A nanobody against an Acinetobacter DsrH/TusB family protein

The target is a DsrH/TusB family sulfur metabolism protein from Acinetobacter. The site centres on a helix near the end of the chain and the strand that follows it.

Target sequence: MSYLYLIQADYVATEHALAQLKRVYQTGDAVVVMGDAVLHAQSFAFDHVYILEHDAQMLKTLPEQAQVISYAGFADLSLTYQHCMRFK

Starting binder, a 124-residue nanobody: QVKLEESGGGSVQTGGSLRLTCAASGRTDDIFIMGWFRQAPGKEREFVSGIELDFGITGYADSVKGRFTISRDNAKNTVDLQMNSLKPEDTAIYYCAARGDDEHHRHDDANVYWGQGTQVTVSS

Predicted complex (target, then binder):
């Protein structure tokens, strides 16, 4: 079963959130990162990462593995994945 | 368990407006996103609009951008879809959907809920 993970933590809490995600993340899972959490971009060590388009504007360069996703894409994913966990 | 009830569907002429409402009841504490999908006869269900409830972030399918507006009622667990400038292509059954967190200890059940749907018919 594939999970969608949402990283919604503030900047300070995101290091812990990414560490927790690393322990549960499996091939085929997807990650969406939003808000100030995107500023941890150098620590995104996952195969399938989305960054919300509004928040991607805070980055000069995107990580190679990251894709920009629209709010519509985020809402569609969040409402269609069978399993979803948030890190806040 | 969460129950979703749609209302506001009906028939209108091209250029008309309708307002759909989705009411969520039950254990709604961890619902963080609600939205609308639609399915026209003979077609696959498609995403229409969604709203993330913690930050009020909204998204729209390209086909409805500028014509539809999704909004939430702060005092109630309801979400509205205001549909303006309706076209015959908007004819479909509209389904409300809502999503809560899957905690890691709830591996078997998804926290995605669907309404029964409400018909929208737009005539020429």

Numbering runs sequentially along each chain and follows no antibody scheme. The structures and binding effects described here, however plausible, are computed predictions and not measurements.

At the start, binder I33, F37, F47, E52 and I57 cover the target helix from Y71 to T80. Binder F32 lies against target L6, C84 and R86, CDR3 follows the strand, and binder D54 and D101 form salt bridges with target R86. Each mutant is made from the template, the best design so far, and every swap is in the binder.

The H105Q/H107T mutant, written here as H105→Q/H107→T, gains predicted affinity. In CDR3, H105 has no steady partner, while Q105 brushes target Y3 and M85. H107 only grazes the target, whereas the T107 backbone hydrogen-bonds to target Y3 and H83. Binder H104 also picks up target R86 and F87, although D102 loses its bond to target H83. The loop seems to settle better along the strand, but neither swap can take the credit alone. Both enter the template.

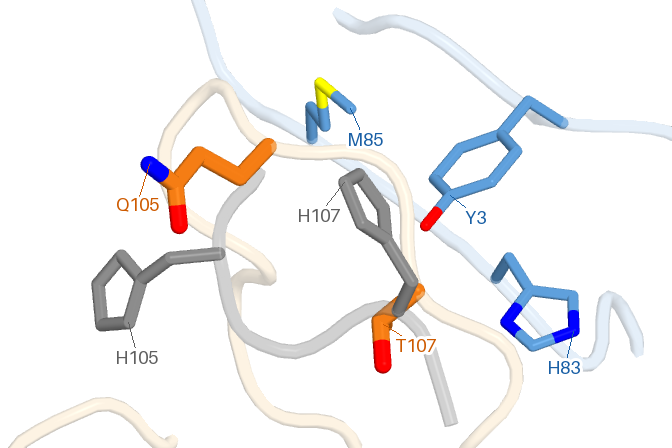
H105→Q/H107→T beside target Y3, H83 and M85, with old side chains in gray, new ones in orange and target residues in blue. These views use one predicted model apiece and draw its polar contacts as dashes; the discussion ignores those that don't recur across predictions.

R106→M is predicted to make the nanobody bind worse. This CDR3 arginine rests against target Y3, V24, Q26 and M85, hydrogen-bonds to Y5, Q26 and the V24 backbone, and pairs with D29. Methionine holds none of these steadily, which suggests that length cannot replace the charged, hydrogen-donating tip. R106 stays.

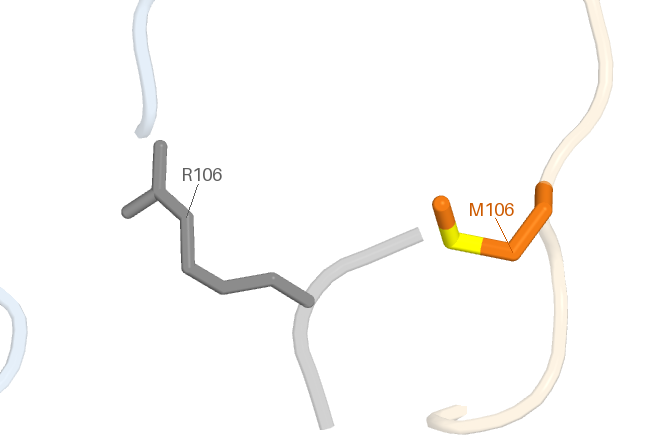
R106→M, with the old binder laid onto the new pose.

Modelled engagement of the target by the G35→K mutant wanes sharply. G35 in CDR1 sits just within reach of target L79, and with lysine there the binder finds no reliable pose. A long, charged side chain probably has no room beside that leucine, though there are no new contacts to confirm it. The swap is dropped.

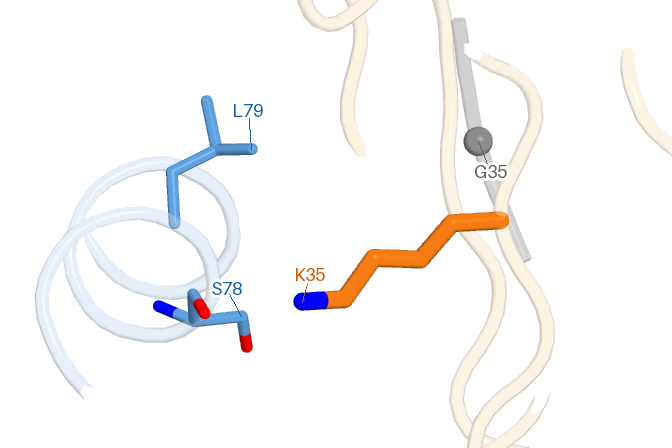
G35→K near target S78 and L79.

The R99→L mutant loses much of its predicted affinity. R99, near the start of CDR3, lies against target S78, L79 and C84 and hydrogen-bonds to the backbone of S78, Y81 and Q82. Leucine retains only the packing with S78, and binder I33 slips from its helix partners onto target F74. A branched, nonpolar side chain appears to suit this polar helix end poorly. The template is unchanged.

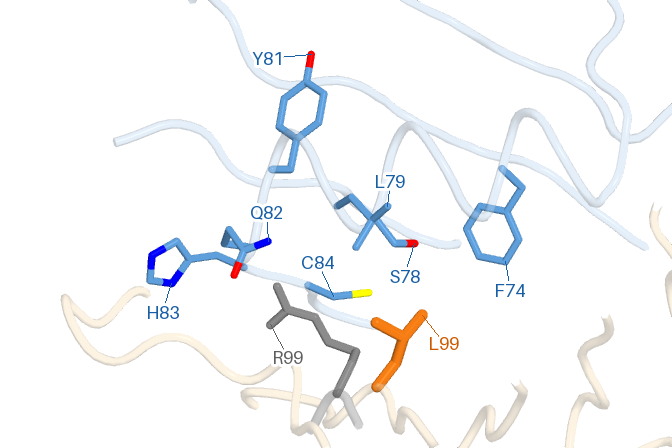
R99→L among target S78, L79, Y81, Q82 and C84.

D108→W/A110→L makes the nanobody bind worse in the prediction. In CDR3, D108 only skims target M1 and H83, while W108 reaches V24 and M85. Position 110 trades target Q82 for packing and a backbone bond with C84. The pose shifts, however, and binder F32, R99 and D101 each lose contact with part of the site. The new hydrophobic contacts may cost more than they return, and neither swap is kept.

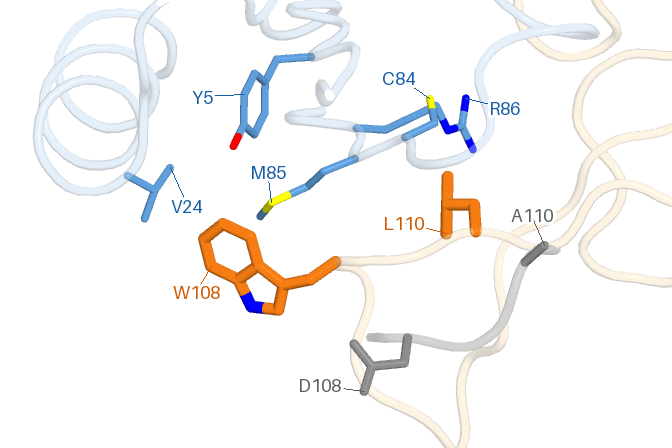
D108→W/A110→L near target V24, C84 and M85, with the old binder laid onto the new pose.

Computed engagement by the V112→D mutant intensifies. V112, late in CDR3, lightly touches target L79, Y81 and Q82, and aspartate has no steady contact in this model. The gains lie elsewhere: binder D102 recovers its hydrogen bond to target H83, and binder D108 meets target M1. An indirect effect on loop shape is possible, but local contacts do not explain the result. D112 joins the template.

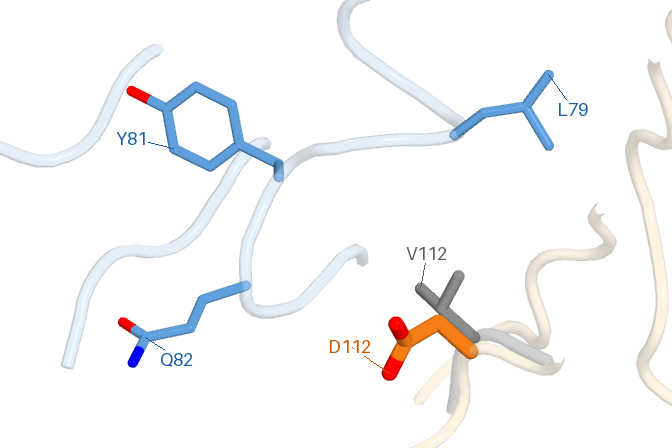
V112→D near target L79, Y81 and Q82.

The G35→S/D102→Y mutant suffers a large loss of predicted affinity. In the template, D102 in CDR3 hydrogen-bonds to target Y3 and H83 and pairs backbone to backbone with C84. The mutant cannot be placed with confidence. Tyrosine may be too bulky for that polar niche, or even serine may crowd target L79. The effects cannot be separated, and both swaps are discarded.

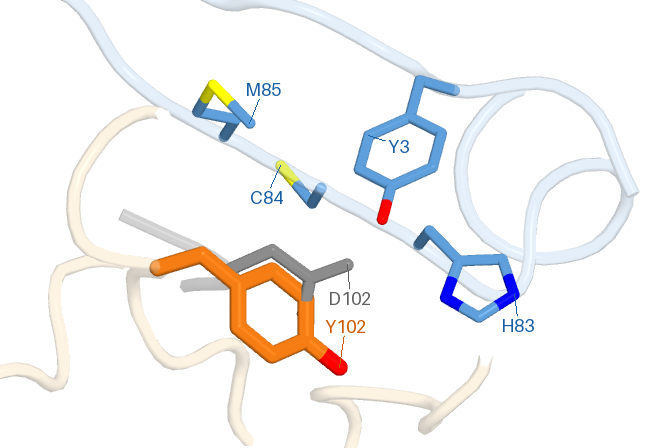
D102→Y with target Y3, H83, C84 and M85.

With E103→G, the nanobody is expected to bind about as well as before. Glutamate and glycine alike only graze target M85, so this CDR3 side chain seems to contribute little. Binder D101 loses its packing with target M85 at no evident cost. The template keeps E103.

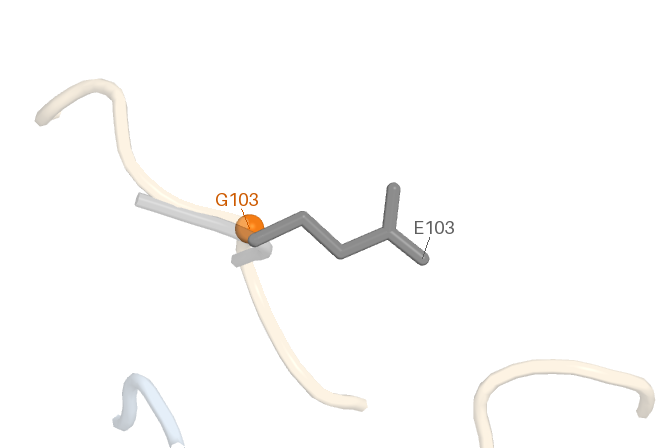
Close-up of E103→G.

Predicted engagement by the I57→H/D101→T mutant falls steeply. In CDR2, histidine lies on target Y71 as isoleucine does. In CDR3, threonine bonds to the backbone of target C84 and R86 but lacks the aspartate's salt bridge to R86. Binder D102 also loses its bond to target H83. The missing charge is a likely cause, though it is not tested alone. Neither swap is retained.

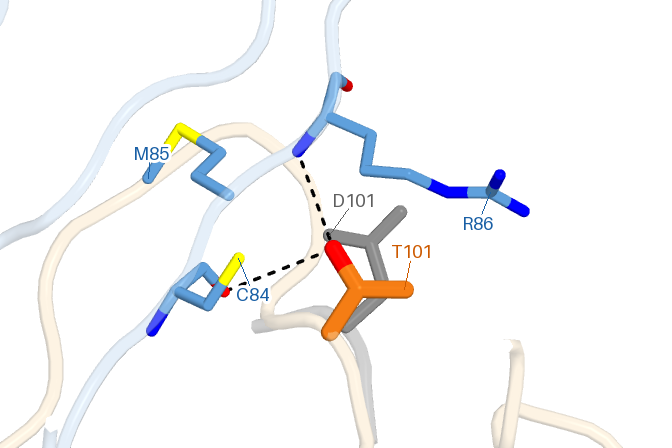
D101→T beside target C84, M85 and R86.

The R106→T mutant loses a great deal of computed affinity. No dependable pose emerges. Threonine is short and neutral, so it presumably cannot reach target Y5 and Q26 or pair with D29. Together with the methionine result, this points to a need for both the reach and the charged tip of arginine, which stays.

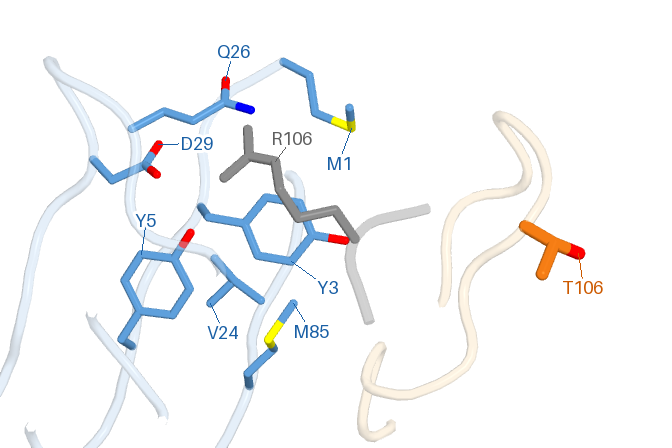
R106→T laid onto the earlier design's pose, near target Y3, Y5, V24, Q26 and D29.

A98→V/D101→E is predicted to make the nanobody bind far worse. At the base of CDR3, valine brushes target L79 just as alanine does. E101 keeps the salt bridge to target R86 but loses the bond to its backbone and the packing with M85, while binder D102 lets go of target Y3. Charge alone may be insufficient at 101, although the larger valine could also be responsible. The template stands.

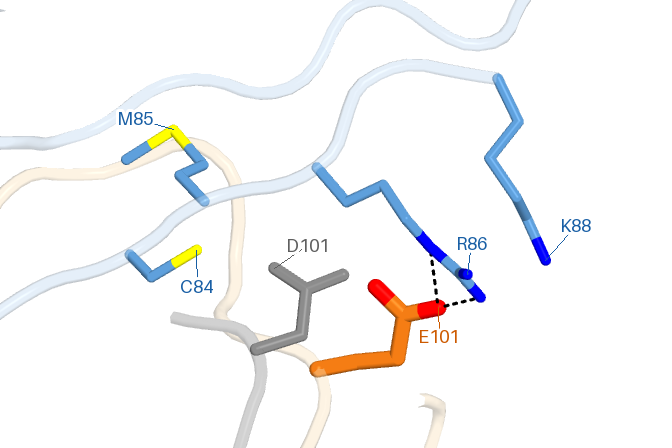
D101→E with target C84, M85, R86 and K88.

Modelled engagement by the R99→Q mutant strengthens. Glutamine gives up arginine's hydrogen bonds to the target backbone, yet preserves the packing with S78, L79 and C84. Binder F32 gains target S78, the D109 backbone bonds to target H83 in place of the T107 backbone, and A110 meets target Q82. Arginine's bonds are thus dispensable, and leucine's problem is more plausibly its shape or nonpolar tip. Q99 is carried forward.

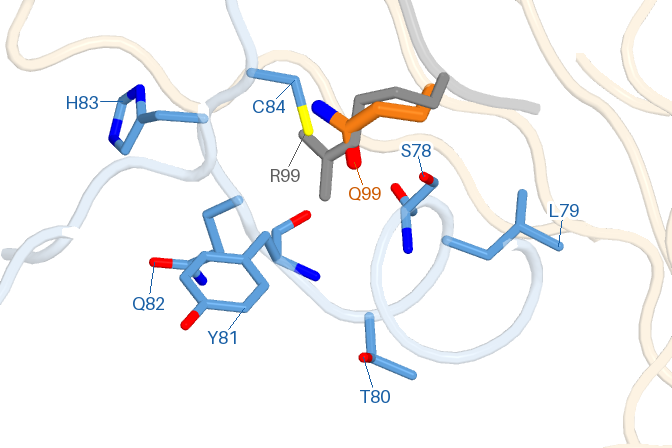
R99→Q among target S78, L79, Y81, Q82 and C84.

The T107→P mutant loses predicted affinity heavily. The T107 backbone hydrogen-bonds to target Y3, whereas proline merely skims Y3 and H83. Proline has no amide hydrogen and restricts the backbone, either of which could unsettle the loop. Salt bridges from binder E52 to target R86 and from binder D54 to target K88 also disappear. T107 remains.

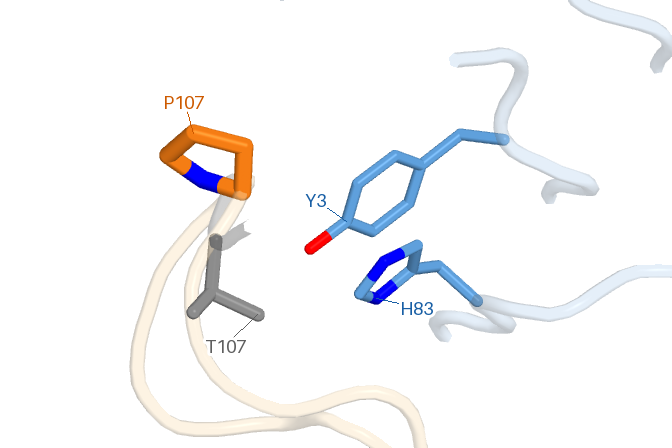
T107→P beside target Y3 and H83.

G59→W makes computed binding far worse. G59 in CDR2 makes only glancing contact with target Y71 and A72, and tryptophan spreads over Y71, F74 and A75. Although the framework gains some contacts, binder I57 loses target Y71, E52 loses target F74 and F32 loses target S78. The large ring seems to displace neighbours that already fit. The swap is dropped.

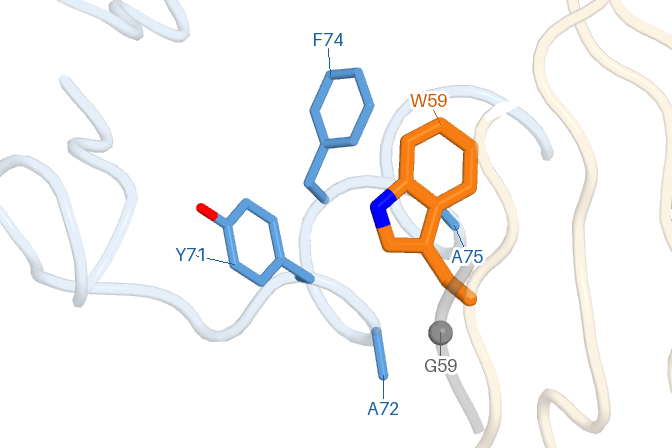
G59→W against target Y71, A72, F74 and A75.

Predicted engagement by the D102→W/T107→M mutant weakens greatly. Both positions keep their backbone bonds, 102 to target C84 and 107 to target Y3. Tryptophan still leans on Y3, but the aspartate's hydrogen bonds to Y3 and H83 are gone, as is the salt bridge from binder E52 to target R86. These polar losses may explain the drop, though methionine could contribute. Neither swap is kept.

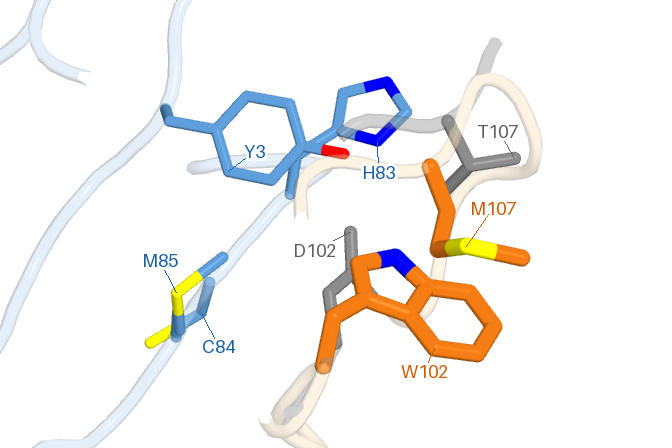
D102→W/T107→M with target Y3, H83, C84 and M85.

The R106→W/D109→M mutant gives up much of its modelled affinity. In the template, R106 makes its network around target D29 and the D109 backbone bonds to target H83. The mutant has no trustworthy pose. This agrees with the other replacements of R106, but the share due to M109 is unknown. The template is unchanged.

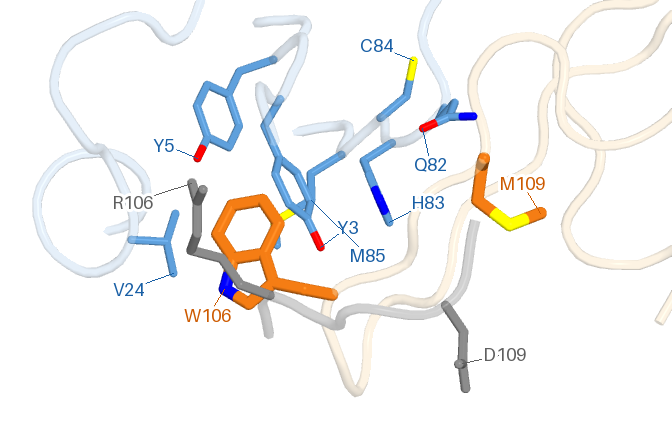
R106→W/D109→M laid onto the earlier design's pose, near target Y3, Y5, V24, H83 and M85.

F32→Q is expected to make the nanobody bind much worse. The CDR1 phenylalanine sits against target L6, S78, C84 and R86, while glutamine only brushes L6, C84 and R86. This partly hydrophobic patch probably needs the broad nonpolar face of the ring. F32 stays.

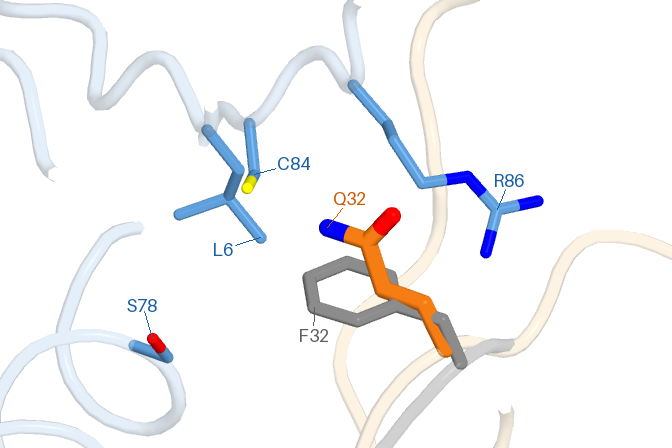
F32→Q among target L6, S78, C84 and R86.

Computed engagement by the Q99→F mutant drops sharply. Glutamine fits against target S78, L79 and C84, but phenylalanine leaves the binder without a credible placement. As with leucine, the inference is that a wide hydrophobic side chain does not suit this spot. Q99 is retained.

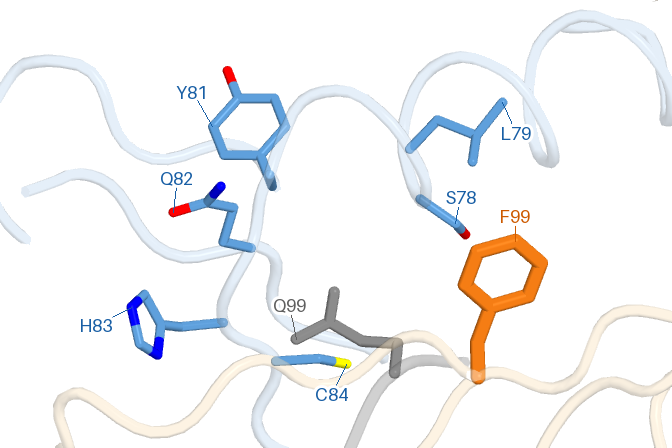
Q99→F near target S78, L79, Y81, Q82, H83 and C84.

The best design is the template carrying R99→Q/H105→Q/H107→T/V112→D, all in CDR3. It is predicted to bind far better than the starting nanobody, and its interface is modelled with confidence.

Final sequence: QVKLEESGGGSVQTGGSLRLTCAASGRTDDIFIMGWFRQAPGKEREFVSGIELDFGITGYADSVKGRFTISRDNAKNTVDLQMNSLKPEDTAIYYCAAQGDDEHQRTDDANDYWGQGTQVTVSS

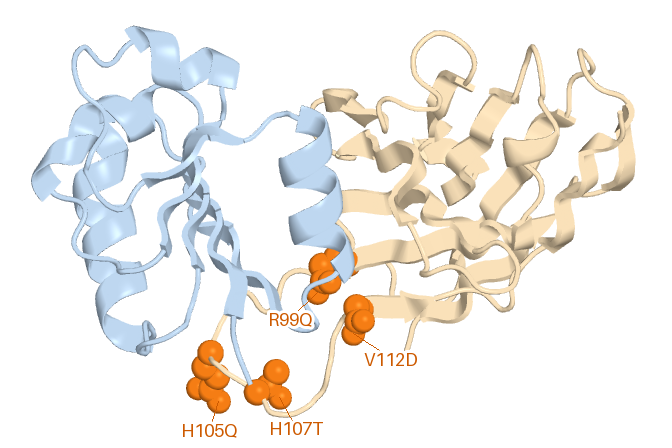
The whole final complex, with the target in pale blue, the binder in pale orange and side chains that differ from the start as orange spheres.

Against this target, the predictions favor hydrophobic cover on the helix and polar contacts along the strand. Binder I33, F37, F47 and I57 supply that cover, and an aromatic F32 bridges helix and strand. Acidic E52, D54 and D101 meet target R86, with D54 also reaching K88. Binder D102 bonds to target Y3, H83 and C84, though the evidence for aspartate at 101 and 102 comes from paired swaps. Position 106 favors arginine, for its reach to target Y5, Q26 and D29, and position 99 favors a flexible side chain with a polar tip, glutamine above arginine. The Q105/T107 pair and D112 help, perhaps through loop shape, while position 103 tolerates glycine.

The predictions argue against large side chains at binder G35 and G59, hydrophobic ones at 99, proline at 107, and replacing R106 or F32. They also disfavor added bulk that wins new contacts by displacing those already in place.